Shaping a minibinder against an S1 motif protein from Romboutsia

Our starting design is a helical minibinder of 65 residues. It rests its second and third helices, and the loop between them, against the target, an S1 motif domain-containing protein from Romboutsia.

The target sequence: MINKLKKALDNQESIKATVLMYGETDFFEEEVFILGDNPLICIPKKELQYLNPIDYIGKSVEYIPVEINEEKNIVIGKISKGINHYMYPLENEEDIKLDTEMEGVIRDLFPTGCFIPIFPGKDALCYFSQHINKNIDIEEGSKVLFTINKNCDGKFRGKVVEILK

The starting binder: LKELVRQVREQARILARYGPRNKVTAARFMVALNETENSGLSDELKRMLYEFFLKALKELVRQAQ

This is the structural model for those sequences.
Amino acid sequence: MINKLKKALDNQESIKATVLMYGETDFFEEEVFILGDNPLICIPKKELQYLNPIDYIGKSVEYIPVEINEEKNIVIGKISKGINHYMYPLENEEDIKLDTEMEGVIRDLFPTGCFIPIFPGKDALCYFSQHINKNIDIEEGSKVLFTINKNCDGKFRGKVVEILK
Amino acid sequence: LKELVRQVREQARILARYGPRNKVTAARFMVALNETENSGLSDELKRMLYEFFLKALKELVRQAQ
């Protein structure tokens, strides 16, 4: 197992994994995501500091090994795919302008709408407008044009105006 | 381990009834649970993960109520 990860580290190869949990461990002073064991595969939360970790439990990601500790049987990695924290349309809450169109990326999808990250640690619950053809290529990672129409005590609500390609 | 898995599934089902964000979160936890259950992960890690899922879901249910 570790030898395969050494190859991936040397070649900077991405490995598919599922985020299983987050939390503190005896080996790190900060929270980490745990992706597997033998070896224990960890992503330090500081690599993902702009994310709400609960939103990523069960999410499929890819990581690249960065450091291998054979003695403790621990591998430290960084996310290479499946989380895109620098795609936020805004930097903070003060930048929000209600009813103004913005480009965003769908993080989570359900039949009537989606969650779109808007700035670090925050997303908007957006419903599809009546004129969107939901049968055409809507998936997690799709680019959309959307608006934020309500702020209910930090819970942002909006609508998807158009699916962008 | 089976009893922990049962309890995790129950809490996820309860959470899913409290709005679309909680429904998505519950579905995500069910993905992680299924991956863990069907994995070659050690029994020690599986138990740790099931306990984490259960604790997190119970807190989310409590907050949703």
């Amino acid at each position: 197992m570790i030898n395969k990860l050494k190859k991936a580290l040397d070649n900077q190869e991405s490995i598919k994994a599922t985020v299983l949990m987050y939390g503190e461990t005896d080996f790190f002073e900060e929270e980490v995501f745990i992706l597997g064991d033998n070896p224990l595969i960890c992503i330090p939360k500081k690599e993902l500091q702009y994310l709400n970790p609960i939103d990523y439990i069960g999410k499929s990601v890819e990581y690249i090994p960065v450091e291998i500790n054979e003695e403790k049987n621990i591998v430290i990695g960084k996310i290479s795919k499946g989380i895109n924290h620098y795609m936020y349309p805004l930097e903070n809450e003060e930048d929000i302008k209600l009813d103004t169109e913005m480009e965003g990326v769908i993080r989570d999808l359900f039949p009537t709408g989606c969650f779109i990250p808007i700035f670090p640690g925050k997303d908007a619950l957006c419903y599809f407008s009546q004129h969107i053809n939901k049968n055409i290529d809507i998936e997690e990672g799709s680019k959309v044009l959307f608006t934020i129409n309500k702020n209910c005590d930090g819970k942002f609500r909006g609508k998807v105006v158009e699916i962008l390609k | 381990l089976k009893e922990l898995v049962r309890q995790v599934r129950e809490q996820a089902r309860i959470l899913a009834r409290y709005g679309p964000r909680n429904k998505v979160t519950a579905a995500r936890f069910m993905v992680a649970l299924n991956e863990t259950e069907n994995s070659g992960l050690s029994d020690e890690l599986k138990r740790m993960l099931y306990e984490f899922f259960l604790k997190a879901l119970k807190e989310l249910v409590r907050q949703a109520q």

On the binder's second helix, Arg21 and Arg28 form salt bridges with target Asp123 and Asp108, respectively, while Phe29 lies against target Ile54 and Ile57. The connecting loop meets target Gly36 and Asp37, and the third helix covers target Leu20 and Met21, hydrophobic neighbours on a strand. All structures and effects here come from computation, with nothing measured by experiment. Each variant is built on the best design so far and compared with it.

We begin with Pro20Tyr + Arg28Thr + Val31Ser + Leu49Trp. In the second helix, Pro20 touches target Phe110, Arg28 pairs with target Asp108, and Val31 meets target Gly58. In the third, Leu49 covers target Leu20 and Met21. The predicted effect is strongly negative, and the binder can no longer be placed reliably. The removal of the arginine or the bulk of tryptophan could be responsible.

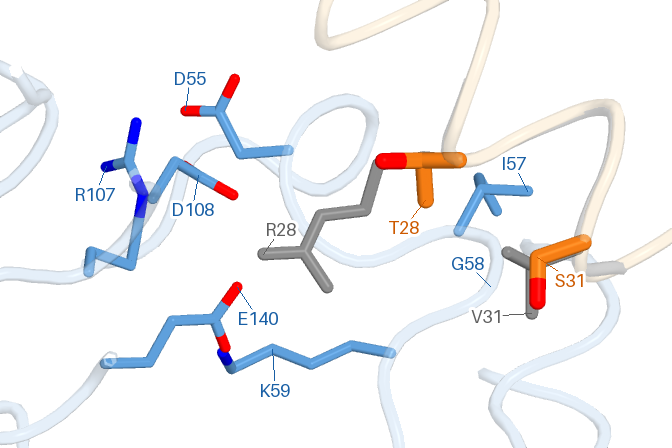
Arg28Thr + Val31Ser overlaid on the earlier pose near target Gly58 and Asp108, with old side chains gray, new ones orange and target residues blue. Dashes in these pictures mark polar contacts in a single prediction; a bond that most other predictions lack is treated as absent in the text.

Leu49Ile + Phe52Tyr changes the third helix, where Leu49 rests on target Leu20 and Met21, and Phe52 on target Met21 and Ile57. The modelled interface improves, and we carry both replacements forward. Ile49 keeps target Met21, while Tyr52 holds its old partners and adds target Tyr22. In the loop, Gly40 gains a backbone hydrogen bond to target Asp37. The longer reach of tyrosine may help, though neither replacement is tested alone.

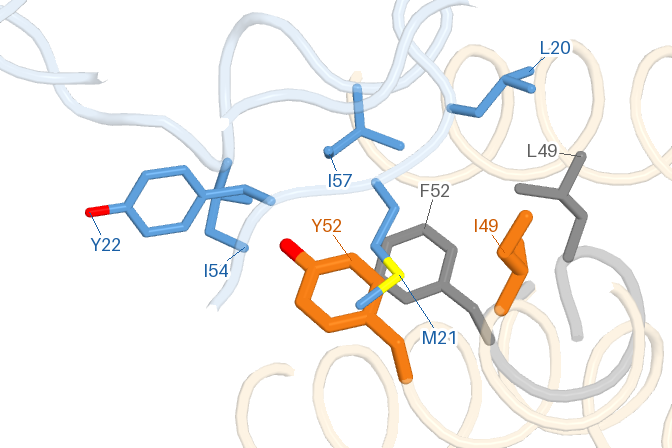
Leu49Ile + Phe52Tyr beside target Leu20, Met21, Tyr22 and Ile57.

Next comes Arg28Asp + Gly40Asp. Arg28 now forms salt bridges with target Asp108 and Glu140, and Gly40 has its bond to target Asp37. The modelled interface deteriorates sharply, leaving no dependable pose. Each replacement brings a negative charge toward acidic target residues, so repulsion is a likely cause.

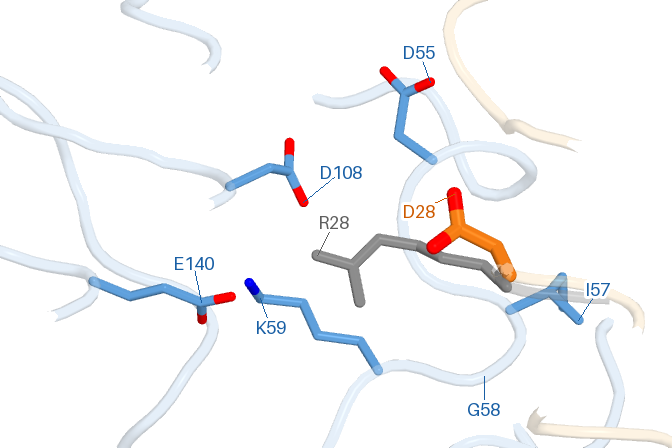
Arg28Asp overlaid on the earlier pose, with target Lys59, Asp108 and Glu140.

In Pro20Ile + Tyr52Lys, the outgoing proline touches target Leu125, and the tyrosine target Met21, Tyr22 and Ile57. The predicted effect is large and negative. Ile20 actually adds target Phe110, but Lys52 only grazes the target around Met21. A flexible, charged chain is probably a poor substitute for a ring on this hydrophobic patch.

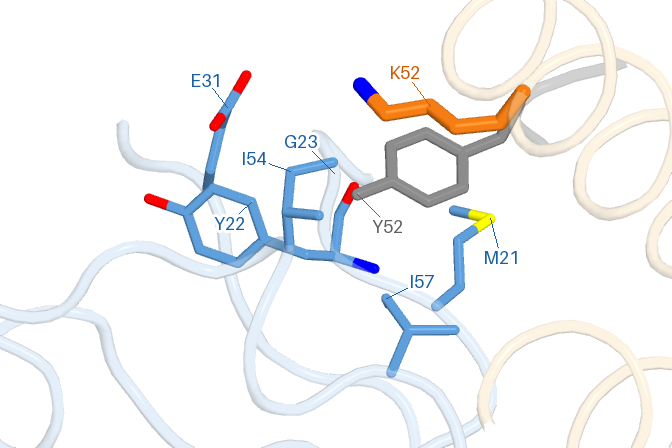
Tyr52Lys with target Met21, Tyr22, Gly23 and Ile57.

Now consider Ala32Ser + Leu41Met + Tyr52Arg + Lys55Ser. Ala32, on the second helix, touches target Leu20, and Leu41, in the loop, target Asp37. Tyr52 occupies its patch, while Lys55 has no lasting partner. The modelled interface deteriorates greatly. Ser32 gains a hydrogen bond to the backbone of target Leu20, and Met41 adds target Gly36, but Arg52 retains only target Met21. Losing the ring plausibly outweighs the gains.

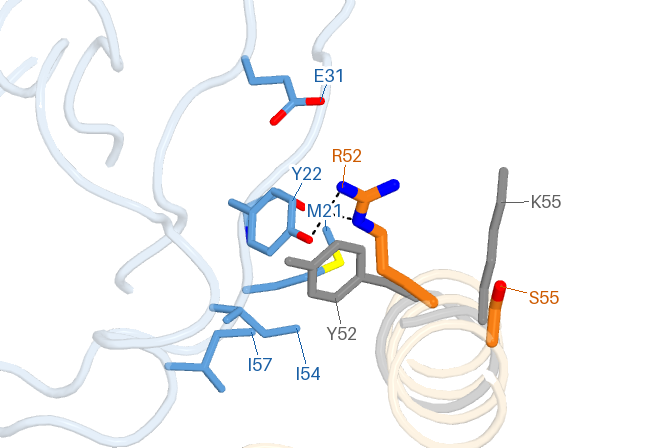
Tyr52Arg + Lys55Ser with target Met21, Tyr22 and Ile57.

Ala32Ile + Glu35Gln alters second-helix residues that lie against target Leu20 and Thr18, respectively. Here the predicted effect is heavily negative, and the binder's position becomes uncertain. Branched isoleucine may not fit where alanine sits, although the loss of glutamate could also matter.

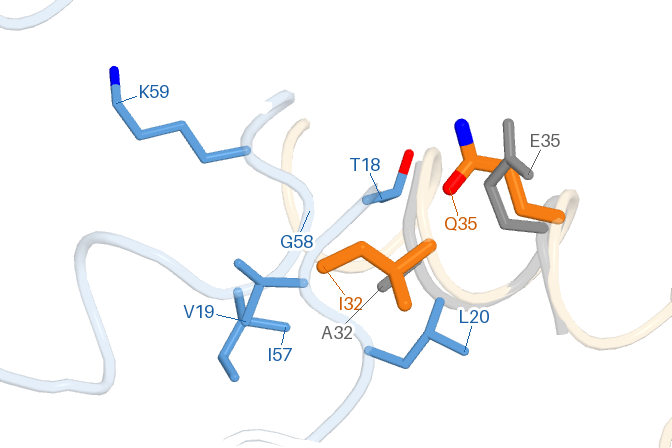
Ala32Ile + Glu35Gln overlaid on the earlier pose near target Thr18 and Leu20.

Arg21Tyr + Thr36Met + Tyr52His + Leu60Met spans both contact helices. Arg21 pairs with target Asp123 and leans on target Phe115, Tyr52 covers the patch around target Met21, and Thr36 and Leu60 just brush target Leu20 and Ile54. We see a severe deterioration of the modelled interface, with no trustworthy placement. Giving up the salt bridge and swapping tyrosine for a smaller, more polar ring are both reasonable suspects.

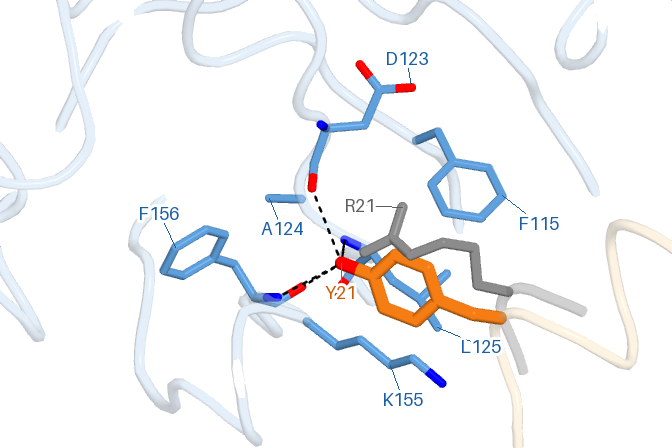
Arg21Tyr with target Phe115, Asp123 and Leu125.

Take Ala32Gly + Leu41Met + Ile49Ala + Leu60Gln. The old residues meet target Leu20, Asp37, Met21 and, faintly, Ile54, in that order. The predicted effect is negative by a wide margin. Met41 adds target Leu20 and Gln60 settles against target Ile54, but Gly32 and Ala49 hardly reach their partners. Glycine may cost both packing and helix stability, though its share cannot be separated from the rest.

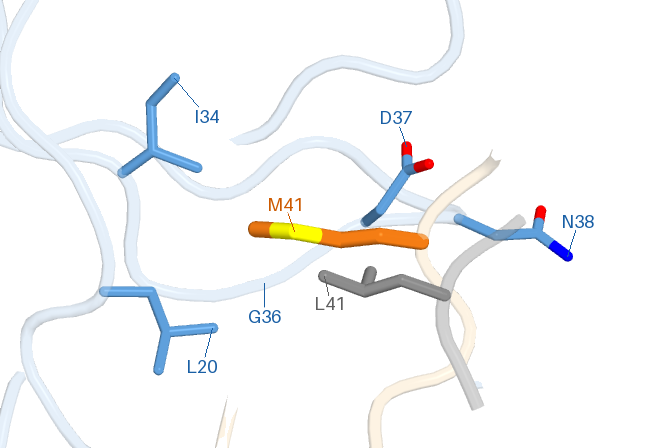
Leu41Met with target Leu20, Gly36 and Asp37.

Met30Glu + Tyr52Lys replaces a second-helix methionine that has no steady partner, along with the ring on target Met21, Tyr22 and Ile57. The modelled interface deteriorates badly, and no clear pose emerges. This fits a need for a large aromatic residue at binder position 52, although every variant that removes the tyrosine also changes something else.

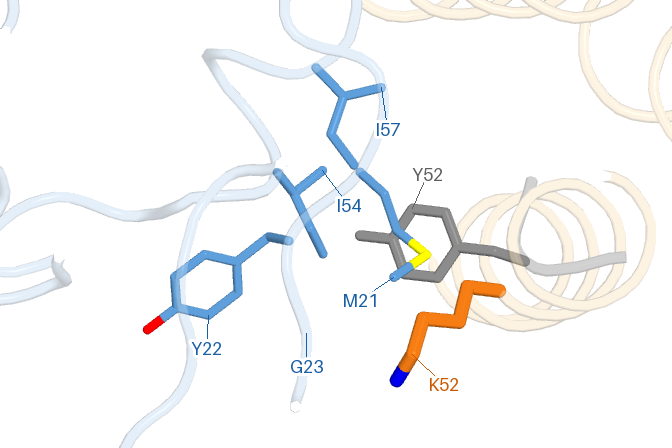
Tyr52Lys near target Met21, Tyr22 and Ile57.

We turn to Ala27Ser + Leu45Phe + Ile49Ala + Phe53Tyr. Ala27 makes no consistent contact. On the third helix, Leu45 skims target Leu40, Ile49 touches target Met21, and Phe53 touches target Leu20. The predicted effect is positive, making this the best design so far. Phe45 spreads over target Leu20, Met21, Ile34 and Asp37, and Tyr53 keeps its packing while hydrogen bonding to the backbone of target Leu20. These gains probably outweigh the loss of loop contacts from Ser39 and Gly40 to target Asp37. Ser27 remains without a partner, and Ala49 still reaches target Met21, so alanine is tolerated there in this setting.

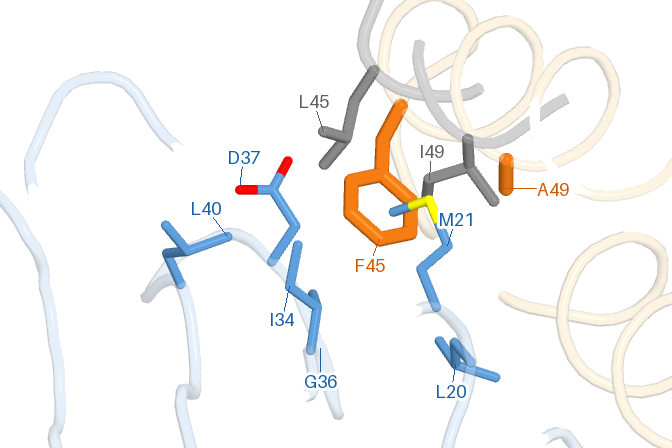
Leu45Phe + Ile49Ala with target Leu20, Met21, Ile34 and Asp37.

The next variant is Phe29Ile + Thr36Lys + Ser42Asn + Phe45Arg. Phe29 lies on target Ile54 and Ile57, and Phe45 on the surface just described, while Thr36 and Ser42 lightly touch target Leu20 and Asp37. The modelled interface deteriorates steeply, and the pose is unresolved. The likeliest explanation is the removal of aromatic rings from separate hydrophobic patches.

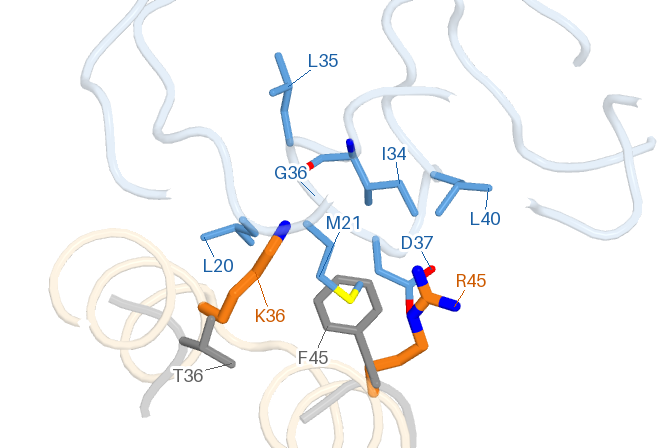
Thr36Lys + Phe45Arg overlaid on the earlier pose near target Leu20, Ile34 and Asp37.

With Thr25Arg + Leu41Phe, we change a second-helix threonine that grazes target Ile54 and the loop leucine on target Asp37. The modelled interface improves, and both replacements stay. Arg25 forms a salt bridge with target Asp55, Phe41 covers target Leu20, Gly36 and Asp37, and neighbouring Ser42 gains hydrogen bonds to target Asp37. The new charge pair, a better seated loop, or both could account for the gain.

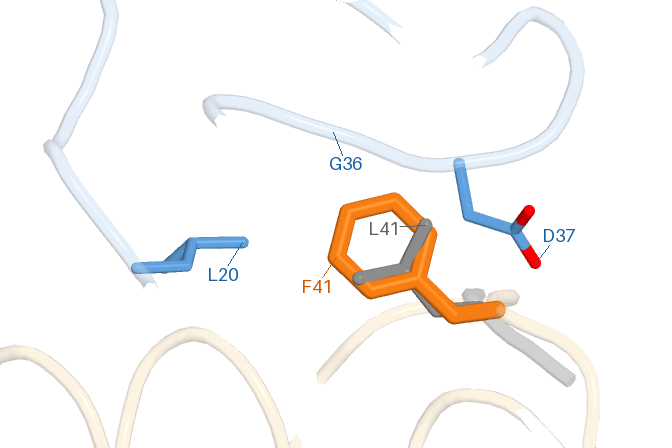
Leu41Phe with target Leu20, Gly36 and Asp37.

What about Phe41Arg + Phe45His? Both phenylalanines touch target Leu20, Gly36 and Asp37, and Phe45 also reaches target Met21 and Ile34. The predicted effect is strongly negative. Arg41 makes a salt bridge and His45 a hydrogen bond with target Asp37, but the hydrophobic contacts disappear, as do the bonds from Ser42. Pairing with an exposed aspartate, where water competes, apparently cannot repay that loss.

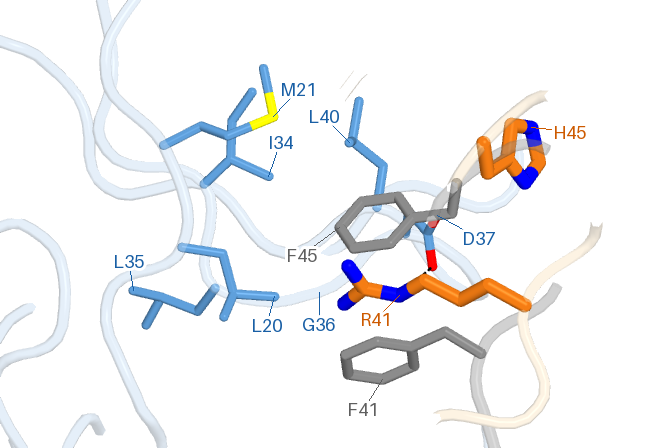
Phe41Arg + Phe45His with target Leu20, Met21, Ile34 and Asp37.

Phe29Arg + Phe41Arg exchanges the ring on target Ile54 and Ile57 and the ring on target Leu20, Gly36 and Asp37. A large deterioration of the modelled interface follows. Arg29 keeps target Ile57 and hydrogen bonds to the backbone of target Ile54, while Arg41 makes only glancing contact. The suggestion is that these sites are better served by broad nonpolar faces than by charges.

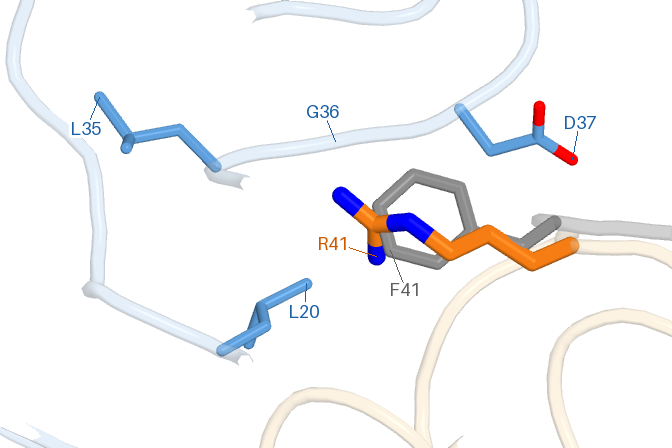
Phe41Arg near target Leu20, Leu35, Gly36 and Asp37.

In Arg25Thr + Phe45Asn, the old residues are the partner of target Asp55 and the ring over target Leu20, Met21 and Ile34. The predicted effect is negative. Thr25 merely brushes target Ile54, Asn45 offers only a hydrogen bond to target Asp37, and Ser42 loses its bonds to that aspartate. Both the missing salt bridge and the reduced packing may contribute.

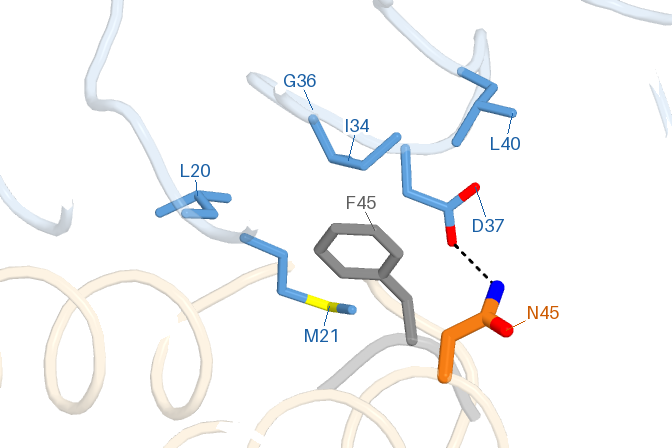
Phe45Asn with target Leu20, Met21, Ile34 and Asp37.

Arg21Tyr + Val24Leu + Arg28Glu + Ala32Trp runs along the second helix. The arginines pair with target Asp123 and Asp108, Val24 skims target Phe115, and Ala32 lightly meets target Val19, Leu20, Ile57 and Gly58. The modelled interface deteriorates drastically, without a credible arrangement of the chains. Charge reversal beside target Asp108 and crowding by tryptophan are plausible causes.

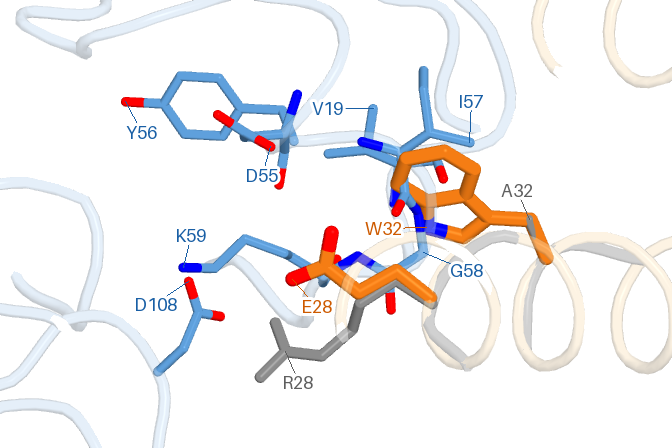
Arg28Glu + Ala32Trp overlaid on the earlier pose near target Val19, Gly58 and Asp108.

Then we have Arg25Thr + Arg28Asn + Phe29Val + Phe45Ala. These arginines bridge to target Asp55 and Asp108, and the rings cover the patches around target Ile57 and Leu20. The predicted effect is very negative, and we cannot say where the binder sits. Shortening all these side chains probably removes too much charge pairing and packing at once.

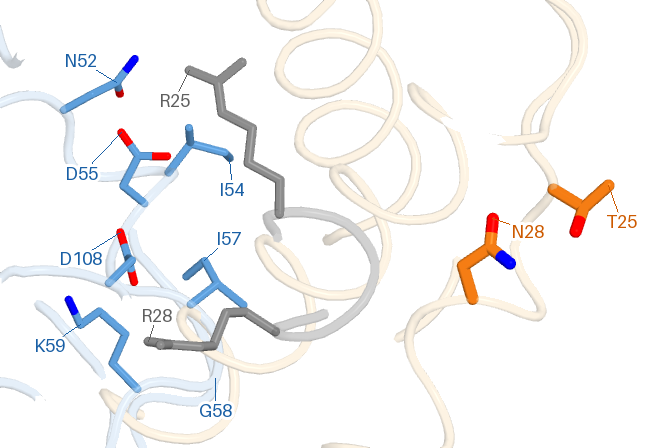
Arg25Thr + Arg28Asn overlaid on the earlier pose near target Asp55 and Asp108.

Val24Ile + Phe45Asn changes the valine that grazes target Phe115 and the ring over target Leu20, Met21 and Ile34. The modelled interface deteriorates. Ile24 makes fuller contact with target Phe115, but Asn45 again only hydrogen bonds to target Asp37, and Ser42 again loses its bonds there. Since Arg25 remains this time, the shared loss of Phe45 looks like a cause in both asparagine variants.

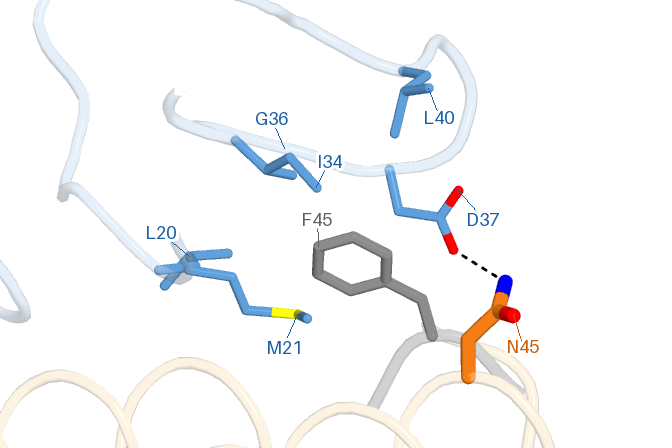
Phe45Asn beside target Leu20, Met21, Gly36 and Asp37.

The best design overall is therefore the one reached with Thr25Arg + Leu41Phe. Relative to the start, it carries Thr25Arg + Ala27Ser + Leu41Phe + Leu45Phe + Leu49Ala + Phe52Tyr + Phe53Tyr, and its modelled interface is greatly improved and confidently placed.

Its sequence: LKELVRQVREQARILARYGPRNKVRASRFMVALNETENSGFSDEFKRMAYEYYLKALKELVRQAQ

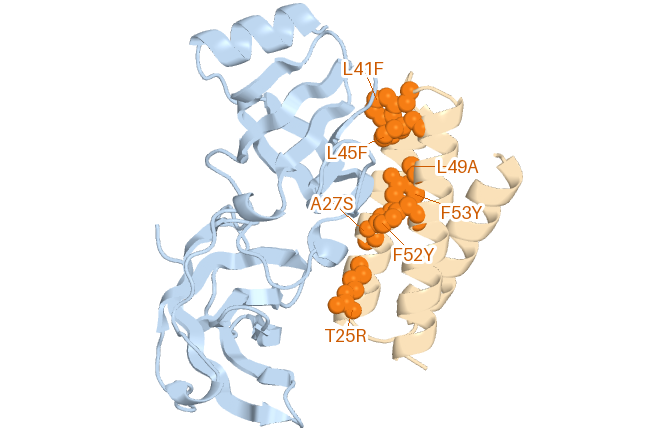
The whole final complex, with the target pale blue, the binder pale orange and side chains that differ from the start as orange spheres.

So what does this target want from a binder? The predictions favor aromatic cover around target Leu20 and Met21, supplied by phenylalanines at binder positions 41 and 45 and tyrosines at 52 and 53, with Phe29 extending that cover to target Ile54 and Ile57. They favor arginines at binder positions 21, 25 and 28, facing target Asp123, Asp55 and Asp108. Hydrogen bonds appear most useful alongside packing, as with Tyr53 to the backbone of target Leu20 and Ser42 to target Asp37. Alanine seems to suit binder position 32 and is sufficient at 49.

Because the replacements come in groups, these preferences remain inferences. Taken together, the predictions argue against removing the arginines or putting acids opposite the target's aspartates, against bulk at binder position 32, and against trading the aromatic rings for charged or small polar side chains, even when the trade offers a new hydrogen bond or salt bridge.